The starting design is a nanobody modelled against a mostly helical patch of an anti-sigma factor antagonist from Nocardiaceae, which it meets with all three CDR loops and part of its framework. The structures and binding effects described here are computed rather than measured, and may be mistaken.

Target: MPDSSSGPRFEIEVEAFGSTSVVTVIGDIDMTTTESFRSAIESALTASPTALVVDFTEVGFLGTSAMTVLVSAHDRVGEETSILVVANKPATRRPFELAGLTDVLSVHSTRTSAVESAQGSGPGTD

Starting design: EVQLVESGGGVVQPGGSLRLSCVASRIIGDDYIFAWYRQTPGNQRDWLATIVLERSTFYADSVKGRFTVSRDNAKNTVYLQMNSLRPEDTALYYCRDNYNDYWGQGTLVTVSS

Predicted structure:
Amino acid sequence: MPDSSSGPRFEIEVEAFGSTSVVTVIGDIDMTTTESFRSAIESALTASPTALVVDFTEVGFLGTSAMTVLVSAHDRVGEETSILVVANKPATRRPFELAGLTDVLSVHSTRTSAVESAQGSGPGTD
Amino acid sequence: EVQLVESGGGVVQPGGSLRLSCVASRIIGDDYIFAWYRQTPGNQRDWLATIVLERSTFYADSVKGRFTVSRDNAKNTVYLQMNSLRPEDTALYYCRDNYNDYWGQGTLVTVSS
Repeated sequence: MPDSSSGPRFEIEVEAFGSTSVVTVIGDIDMTTTESFRSAIESALTASPTALVVDFTEVGFLGTSAMTVLVSAHDRVGEETSILVVANKPATRRPFELAGLTDVLSVHSTRTSAVESAQGSGPGTD
Repeated sequence: EVQLVESGGGVVQPGGSLRLSCVASRIIGDDYIFAWYRQTPGNQRDWLATIVLERSTFYADSVKGRFTVSRDNAKNTVYLQMNSLRPEDTALYYCRDNYNDYWGQGTLVTVSS
């Protein structure tokens, strides 16, 4: 018997708010989806944003490779781009906490908080 | 799933050094993330250091400049080099990957005169 063609959904959306790029992920980031995630992160960074917000609100499973992709991006962009994470569930937030990456990647509970942090945190905002 | 075994603990004087080892039960891939923690009785485990890939390293403020995490994938081993040890570094030390719900037995470090 064929299974339904609508297996677990995986979608990525990239959008911009000023100098901030927002990557929204729906579904699981695992071995089968990591390259799509990596490509989306790289695409979002081609505009040289001042901040990259990665929204995991609709992610059910966050594989180790997702964190590796983000750390590699952080190392490459250095201080030119701040990388912020939206993670509001234990399944997405705890891996960053356990790995000690909350000091490296700014972790927020909502997209609005992350975007506002990225756009309004500096004294030289004009 | 990787099982991790810590070793290298012991008794040292303040200012001394130790190198802890964390040996994995299987070949570890480059995408594994490993972290070191320590715990004193009655307290939660405190994060100390993390290594991502071969050389992306991060440290808690309390150990930065004194501790160095590294990995040797050919030996399936993660290391914690601890220098300038202080009495407050006395603890049971653990290594962990970031998704494994297993904590090993740990290795005891005692820093005392």

Numbering is sequential along each chain and follows no antibody scheme. The binder's CDR1 and CDR3 gather around target Thr64 and Met67, while CDR2 covers target Thr68, Val71, Ala99, Leu101 and Val104. Binder Tyr37 and Ser56 hydrogen-bond to the target's Leu98 backbone and Asp75, respectively. Each variant is built on and compared with the reference, the best design so far.

## Variant 1: Thr50Ile

Q: What happens when Thr50Ile removes a hydroxyl from CDR2?

A: The variant ranks far worse. Binder Thr50 rests against target Ala99 and hydrogen-bonds to its backbone. Isoleucine is larger and its side chain cannot make such a bond. Either change could matter, but no reliable pose emerges to tell them apart.

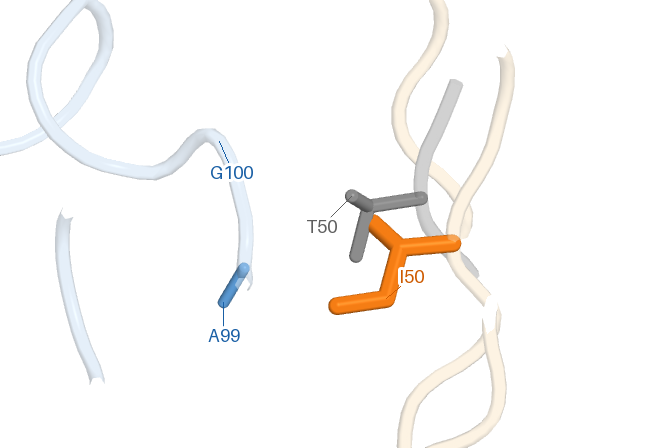
Thr50Ile is shown with the old side chain in gray, the new one in orange, and target Ala99 and Gly100 in blue. The close-ups each come from a single predicted structure, whose polar contacts are dashed; the text goes by what most predictions agree on, which may be fewer bonds.

## Variant 2: Val52Leu

Q: How does a longer CDR2 side chain fare in Val52Leu?

A: It is disfavored by the calculation. Binder Val52 sits against target Thr68 and Val71, whereas the leucine variant cannot be placed with confidence. Both residues are hydrophobic, so size or shape is the likely problem.

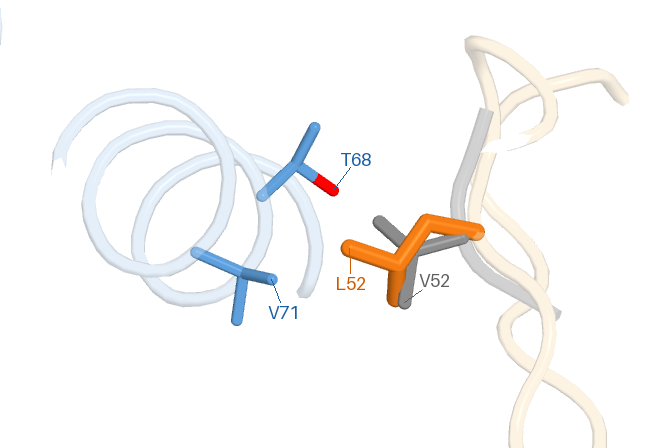
Val52Leu is shown beside target Thr68 and Val71.

## Variant 3: Leu53Ile

Q: Does moving a side-chain branch in CDR2, with Leu53Ile, matter?

A: The variant ranks about the same, and the reference stays. Binder Leu53 lies against target Thr68, which isoleucine only grazes. This suggests that the contact contributes little.

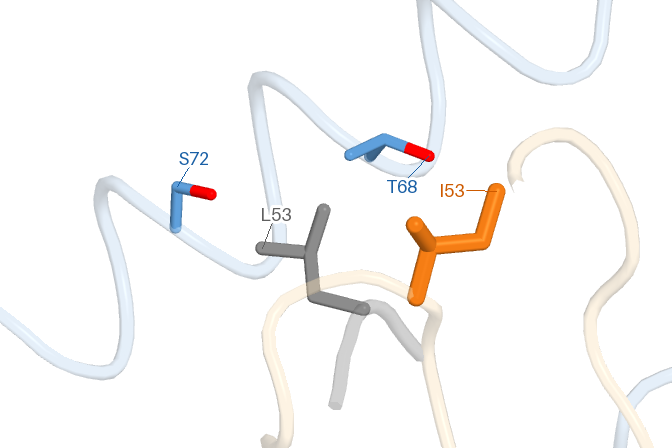
Leu53Ile is shown with target Thr68 and Ser72.

## Variant 4: Ile33Met

Q: What does Ile33Met do in CDR1?

A: The variant is predicted to bind worse. Binder Ile33 nestles among target Thr64, Met67 and Ala99. The longer, more flexible methionine may fill that space less well, though its placement is too uncertain to say.

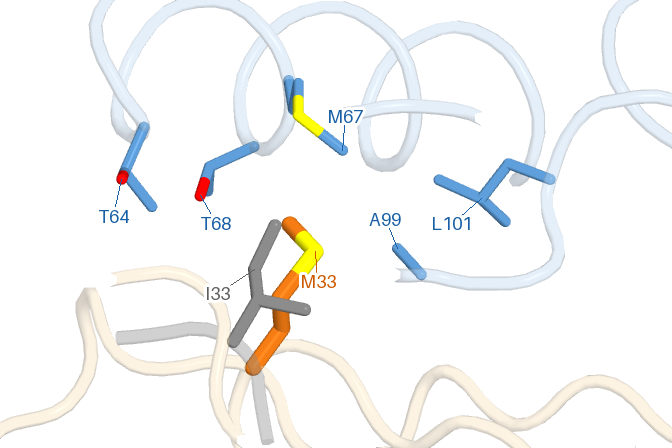
Ile33Met is shown among target Thr64, Met67, Thr68, Ala99 and Leu101.

## Variant 5: Ile33His

Q: What about a ring at the same position, with Ile33His?

A: This ranks far worse. No dependable pose replaces the isoleucine's fit against target Thr64, Met67 and Ala99. A flat, polar ring is plausibly a poor match for their methyl groups and other nonpolar surface.

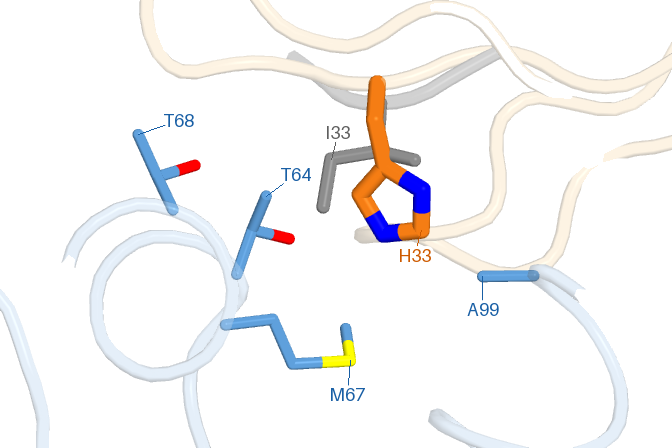
Ile33His is laid onto the reference pose near target Thr64, Met67, Thr68 and Ala99.

## Variant 6: Tyr99Asp

Q: What follows when Tyr99Asp trades a CDR3 aromatic for a small acid?

A: The calculation favors it, and it becomes the reference. Binder Tyr99 hydrogen-bonds to the target's Leu62 backbone and touches Gly63 and Thr64. Aspartate instead hydrogen-bonds to target Thr64, while binder Asn98 loses its own bond to that residue. A carboxylate is a good acceptor for a threonine hydroxyl, which may explain the gain.

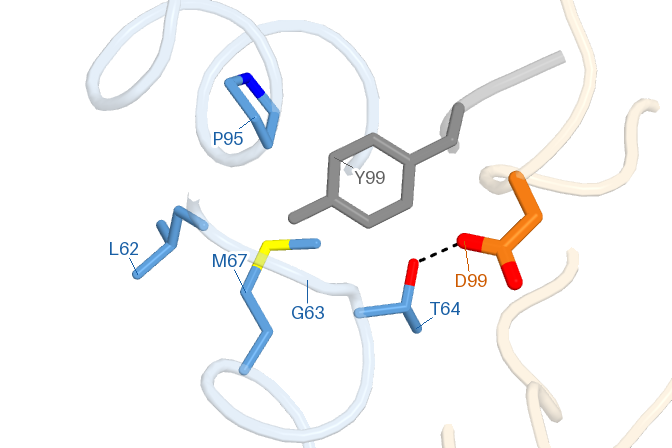
Tyr99Asp is shown with target Leu62, Gly63, Thr64, Met67 and Pro95.

## Variant 7: Val52Thr

Q: What is the effect of Val52Thr, which adds polarity to CDR2 with little change in shape?

A: Predicted binding is far worse. Threonine swaps a methyl for a hydroxyl where valine meets target Thr68 and Val71, and the complex has no trustworthy pose. Together with the leucine result, this suggests that the site needs a side chain both compact and nonpolar.

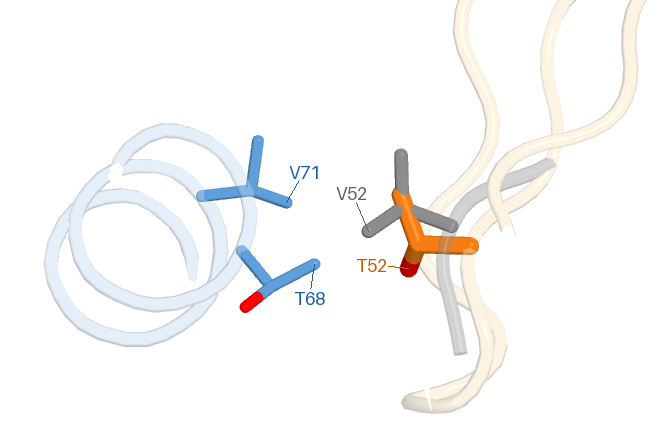
Val52Thr is laid onto the reference pose beside target Thr68 and Val71.

## Variant 8: Asn98Asp

Q: How does another acid in CDR3 fare, with Asn98Asp?

A: It ranks worse. Binder Asn98 touches target Met67, and aspartate keeps that contact while also touching and hydrogen-bonding to target Thr64. Binder Ile33, Tyr37 and Thr50 gain contacts too. However, binder Asp99 loses its bond to target Thr64, and binder Trp47 loses its hydrogen bond and packing with target Ala99. The adjacent acids may repel each other or compete for one partner.

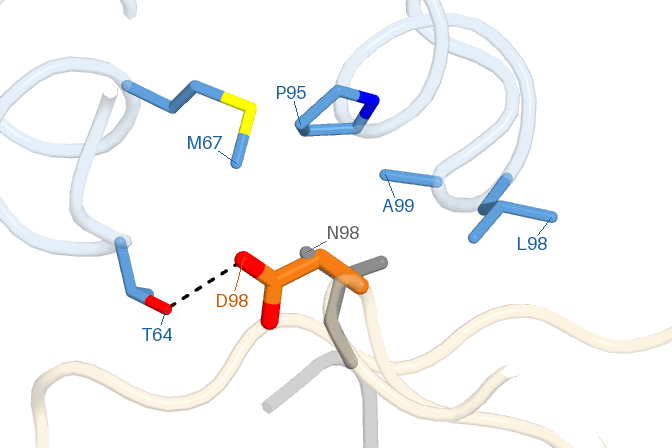
Asn98Asp is shown with target Thr64, Met67, Pro95, Leu98 and Ala99.

## Variant 9: Ile33Ser

Q: What happens when Ile33Ser puts a small polar residue in CDR1?

A: The mutation is strongly disfavored by the calculation. In the current reference, binder Ile33 contacts target Thr64, Met67 and Thr68. Serine probably leaves that surface poorly covered, although the variant's pose is unresolved.

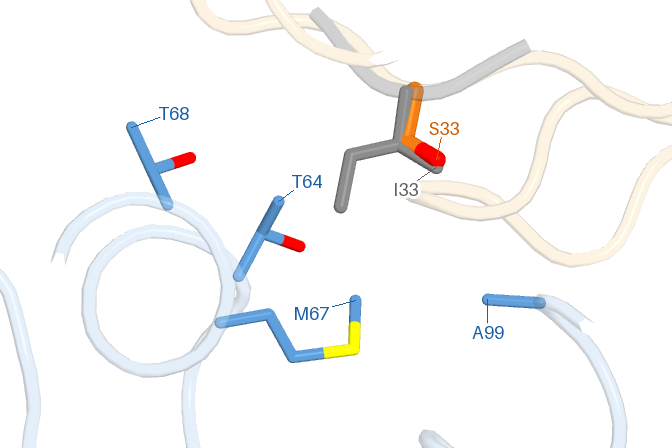
Ile33Ser is shown near target Thr64, Met67, Thr68 and Ala99.

## Variant 10: Thr50Lys

Q: How does CDR2 respond to the positive charge of Thr50Lys?

A: The variant is predicted to bind far worse. A long, charged lysine seems unable to reproduce threonine's close hydrogen bond to the target's Ala99 backbone, and no convincing pose is found. Like isoleucine, it points to a need for something small and polar here.

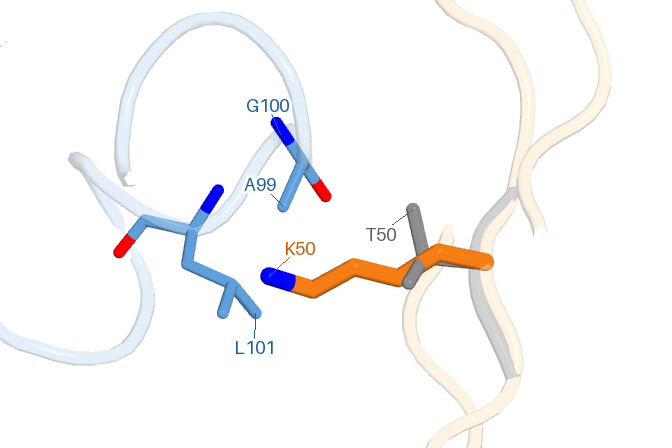
Thr50Lys is laid onto the reference pose by target Ala99, Gly100 and Leu101.

## Variant 11: Ile33His

Q: How does Ile33His fare now that the binder carries Asp99?

A: Again it ranks far worse. Histidine gives no reliable model in place of isoleucine's contacts with target Thr64, Met67 and Thr68. The preference at this CDR1 position appears to survive the change in CDR3.

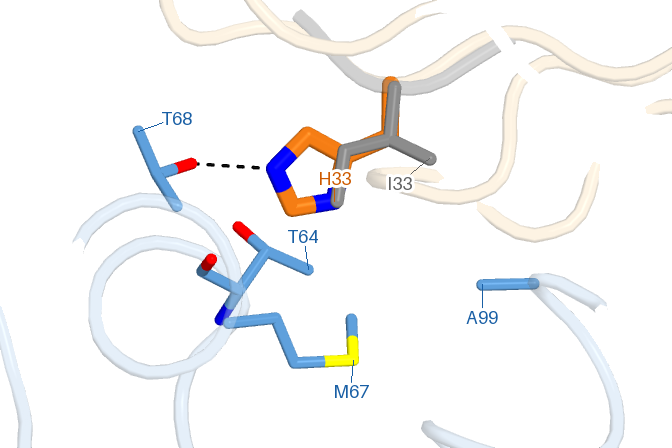
Ile33His is shown with target Thr64, Met67, Thr68 and Ala99.

## Variant 12: Asn98Phe

Q: What does an aromatic ring do in CDR3, with Asn98Phe?

A: The variant ranks better and becomes the reference, keeping Tyr99Asp. Where asparagine touches target Met67, phenylalanine lies against target Leu98 and Ala99, and its backbone hydrogen-bonds to target Thr64. The backbone of binder Asp31 also gains a bond to target Thr68. Burying nonpolar surface, without a second acid beside binder Asp99, is a plausible source of the benefit.

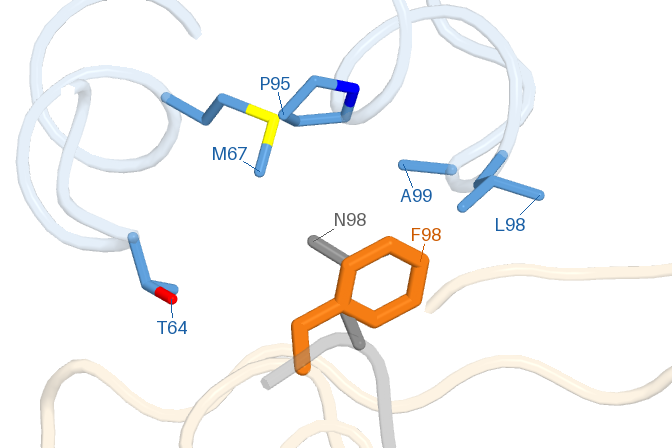
Asn98Phe is shown among target Thr64, Met67, Pro95, Leu98 and Ala99.

## Variant 13: Phe58Ser

Q: What comes of exchanging a CDR2 ring for a hydroxyl in Phe58Ser?

A: The calculation disfavors it. Binder Phe58 covers target Val71, Leu101 and Val104. Serine gives up those contacts for a hydrogen bond to the target's Gly100 backbone, which apparently does not repay the lost hydrophobic packing.

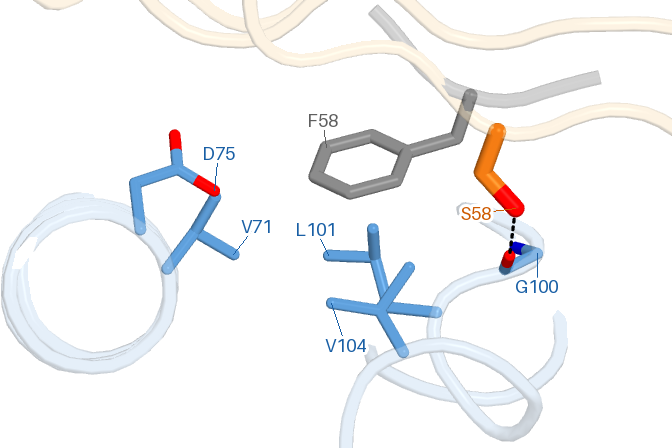
Phe58Ser is shown with target Val71, Asp75, Gly100, Leu101 and Val104.

## Variant 14: Tyr32Asp

Q: What happens when Tyr32Asp adds an acid to CDR1?

A: The variant is predicted to bind better, and the mutation joins the reference. Neither tyrosine nor aspartate makes a lasting contact with the target here, so the contacts do not explain the gain.

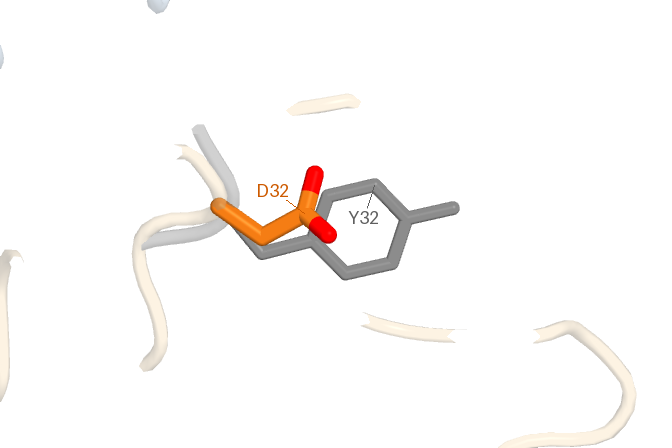
Tyr32Asp is shown with no target residue close enough to draw.

## Variant 15: Ile28Phe

Q: Does a bulkier CDR1 residue, from Ile28Phe, make a difference?

A: The ranking is essentially unchanged, and the mutation is not kept. Neither side chain consistently reaches the target. Binder Asp31 gains packing against target Thr68, without evident benefit.

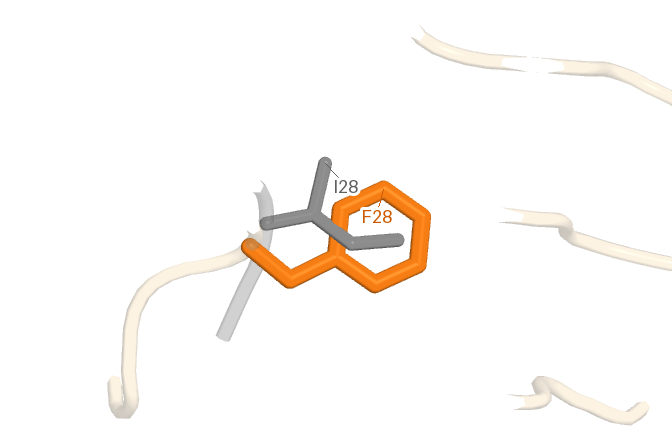
Ile28Phe is shown with no target residue within drawing distance.

## Variant 16: Leu53Gly

Q: What if Leu53Gly removes a CDR2 side chain altogether?

A: Predicted binding is about the same, so the reference keeps leucine. Its contacts with target Thr68 and Ser72 vanish with glycine, while binder Asp31 gains packing on target Thr68. As with Leu53Ile, the side chain seems to matter little.

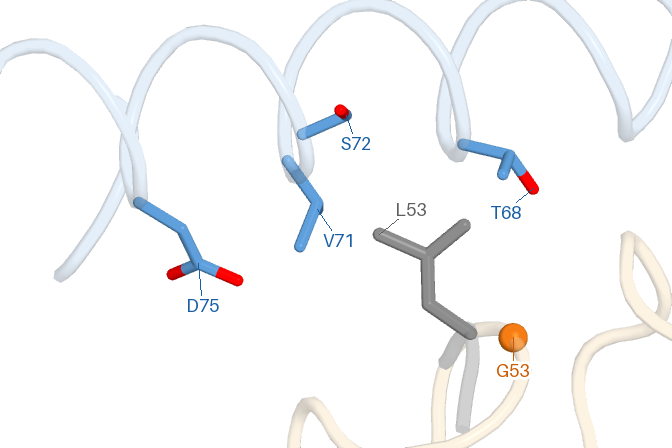
Leu53Gly is shown with target Thr68, Val71, Ser72 and Asp75.

## The resulting design

The best design carries Tyr32Asp/Asn98Phe/Tyr99Asp. It ranks far better than the start, and its interface is predicted with confidence.

Final design: EVQLVESGGGVVQPGGSLRLSCVASRIIGDDDIFAWYRQTPGNQRDWLATIVLERSTFYADSVKGRFTVSRDNAKNTVYLQMNSLRPEDTALYYCRDFDNDYWGQGTLVTVSS

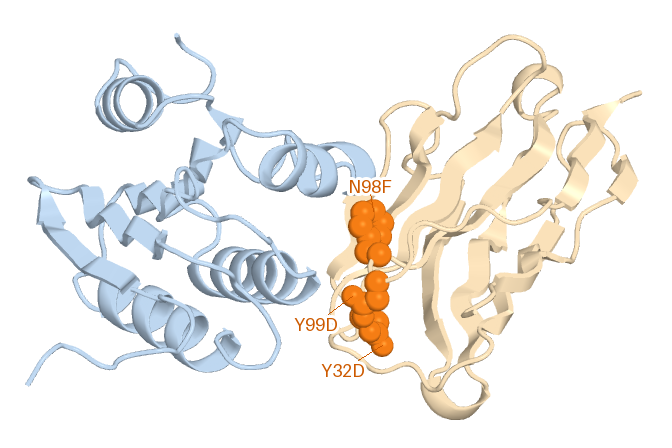
The whole final complex shows the target in pale blue and the binder in pale orange, with the Tyr32Asp/Asn98Phe/Tyr99Asp side chains as orange spheres.

## What this target wants

The predictions favor a binder that covers the target's nonpolar surface with well-fitted side chains: Ile33 against target Thr64 and Met67, compact Val52 against target Thr68 and Val71, aromatic Phe58 over target Val71, Leu101 and Val104, and aromatic Phe98, which in the final model spans target Met67, Leu98 and Ala99.

They also favor short hydrogen-bonding residues, with binder Thr50 at the target's Ala99 backbone and binder Asp99 at target Thr64. Binder Tyr37, Trp47 and Ser56 add modelled hydrogen bonds, but their importance is untested. Aspartate is favored at binder position 32 for no clear structural reason, and positions 28 and 53 tolerate the changes tried.

On the binder, the predictions argue against bulkier residues at 50, extra length or polarity at 52, flexible or polar replacements at 33, trading the ring at 58 for a small polar group, and placing an acid at 98 beside Asp99.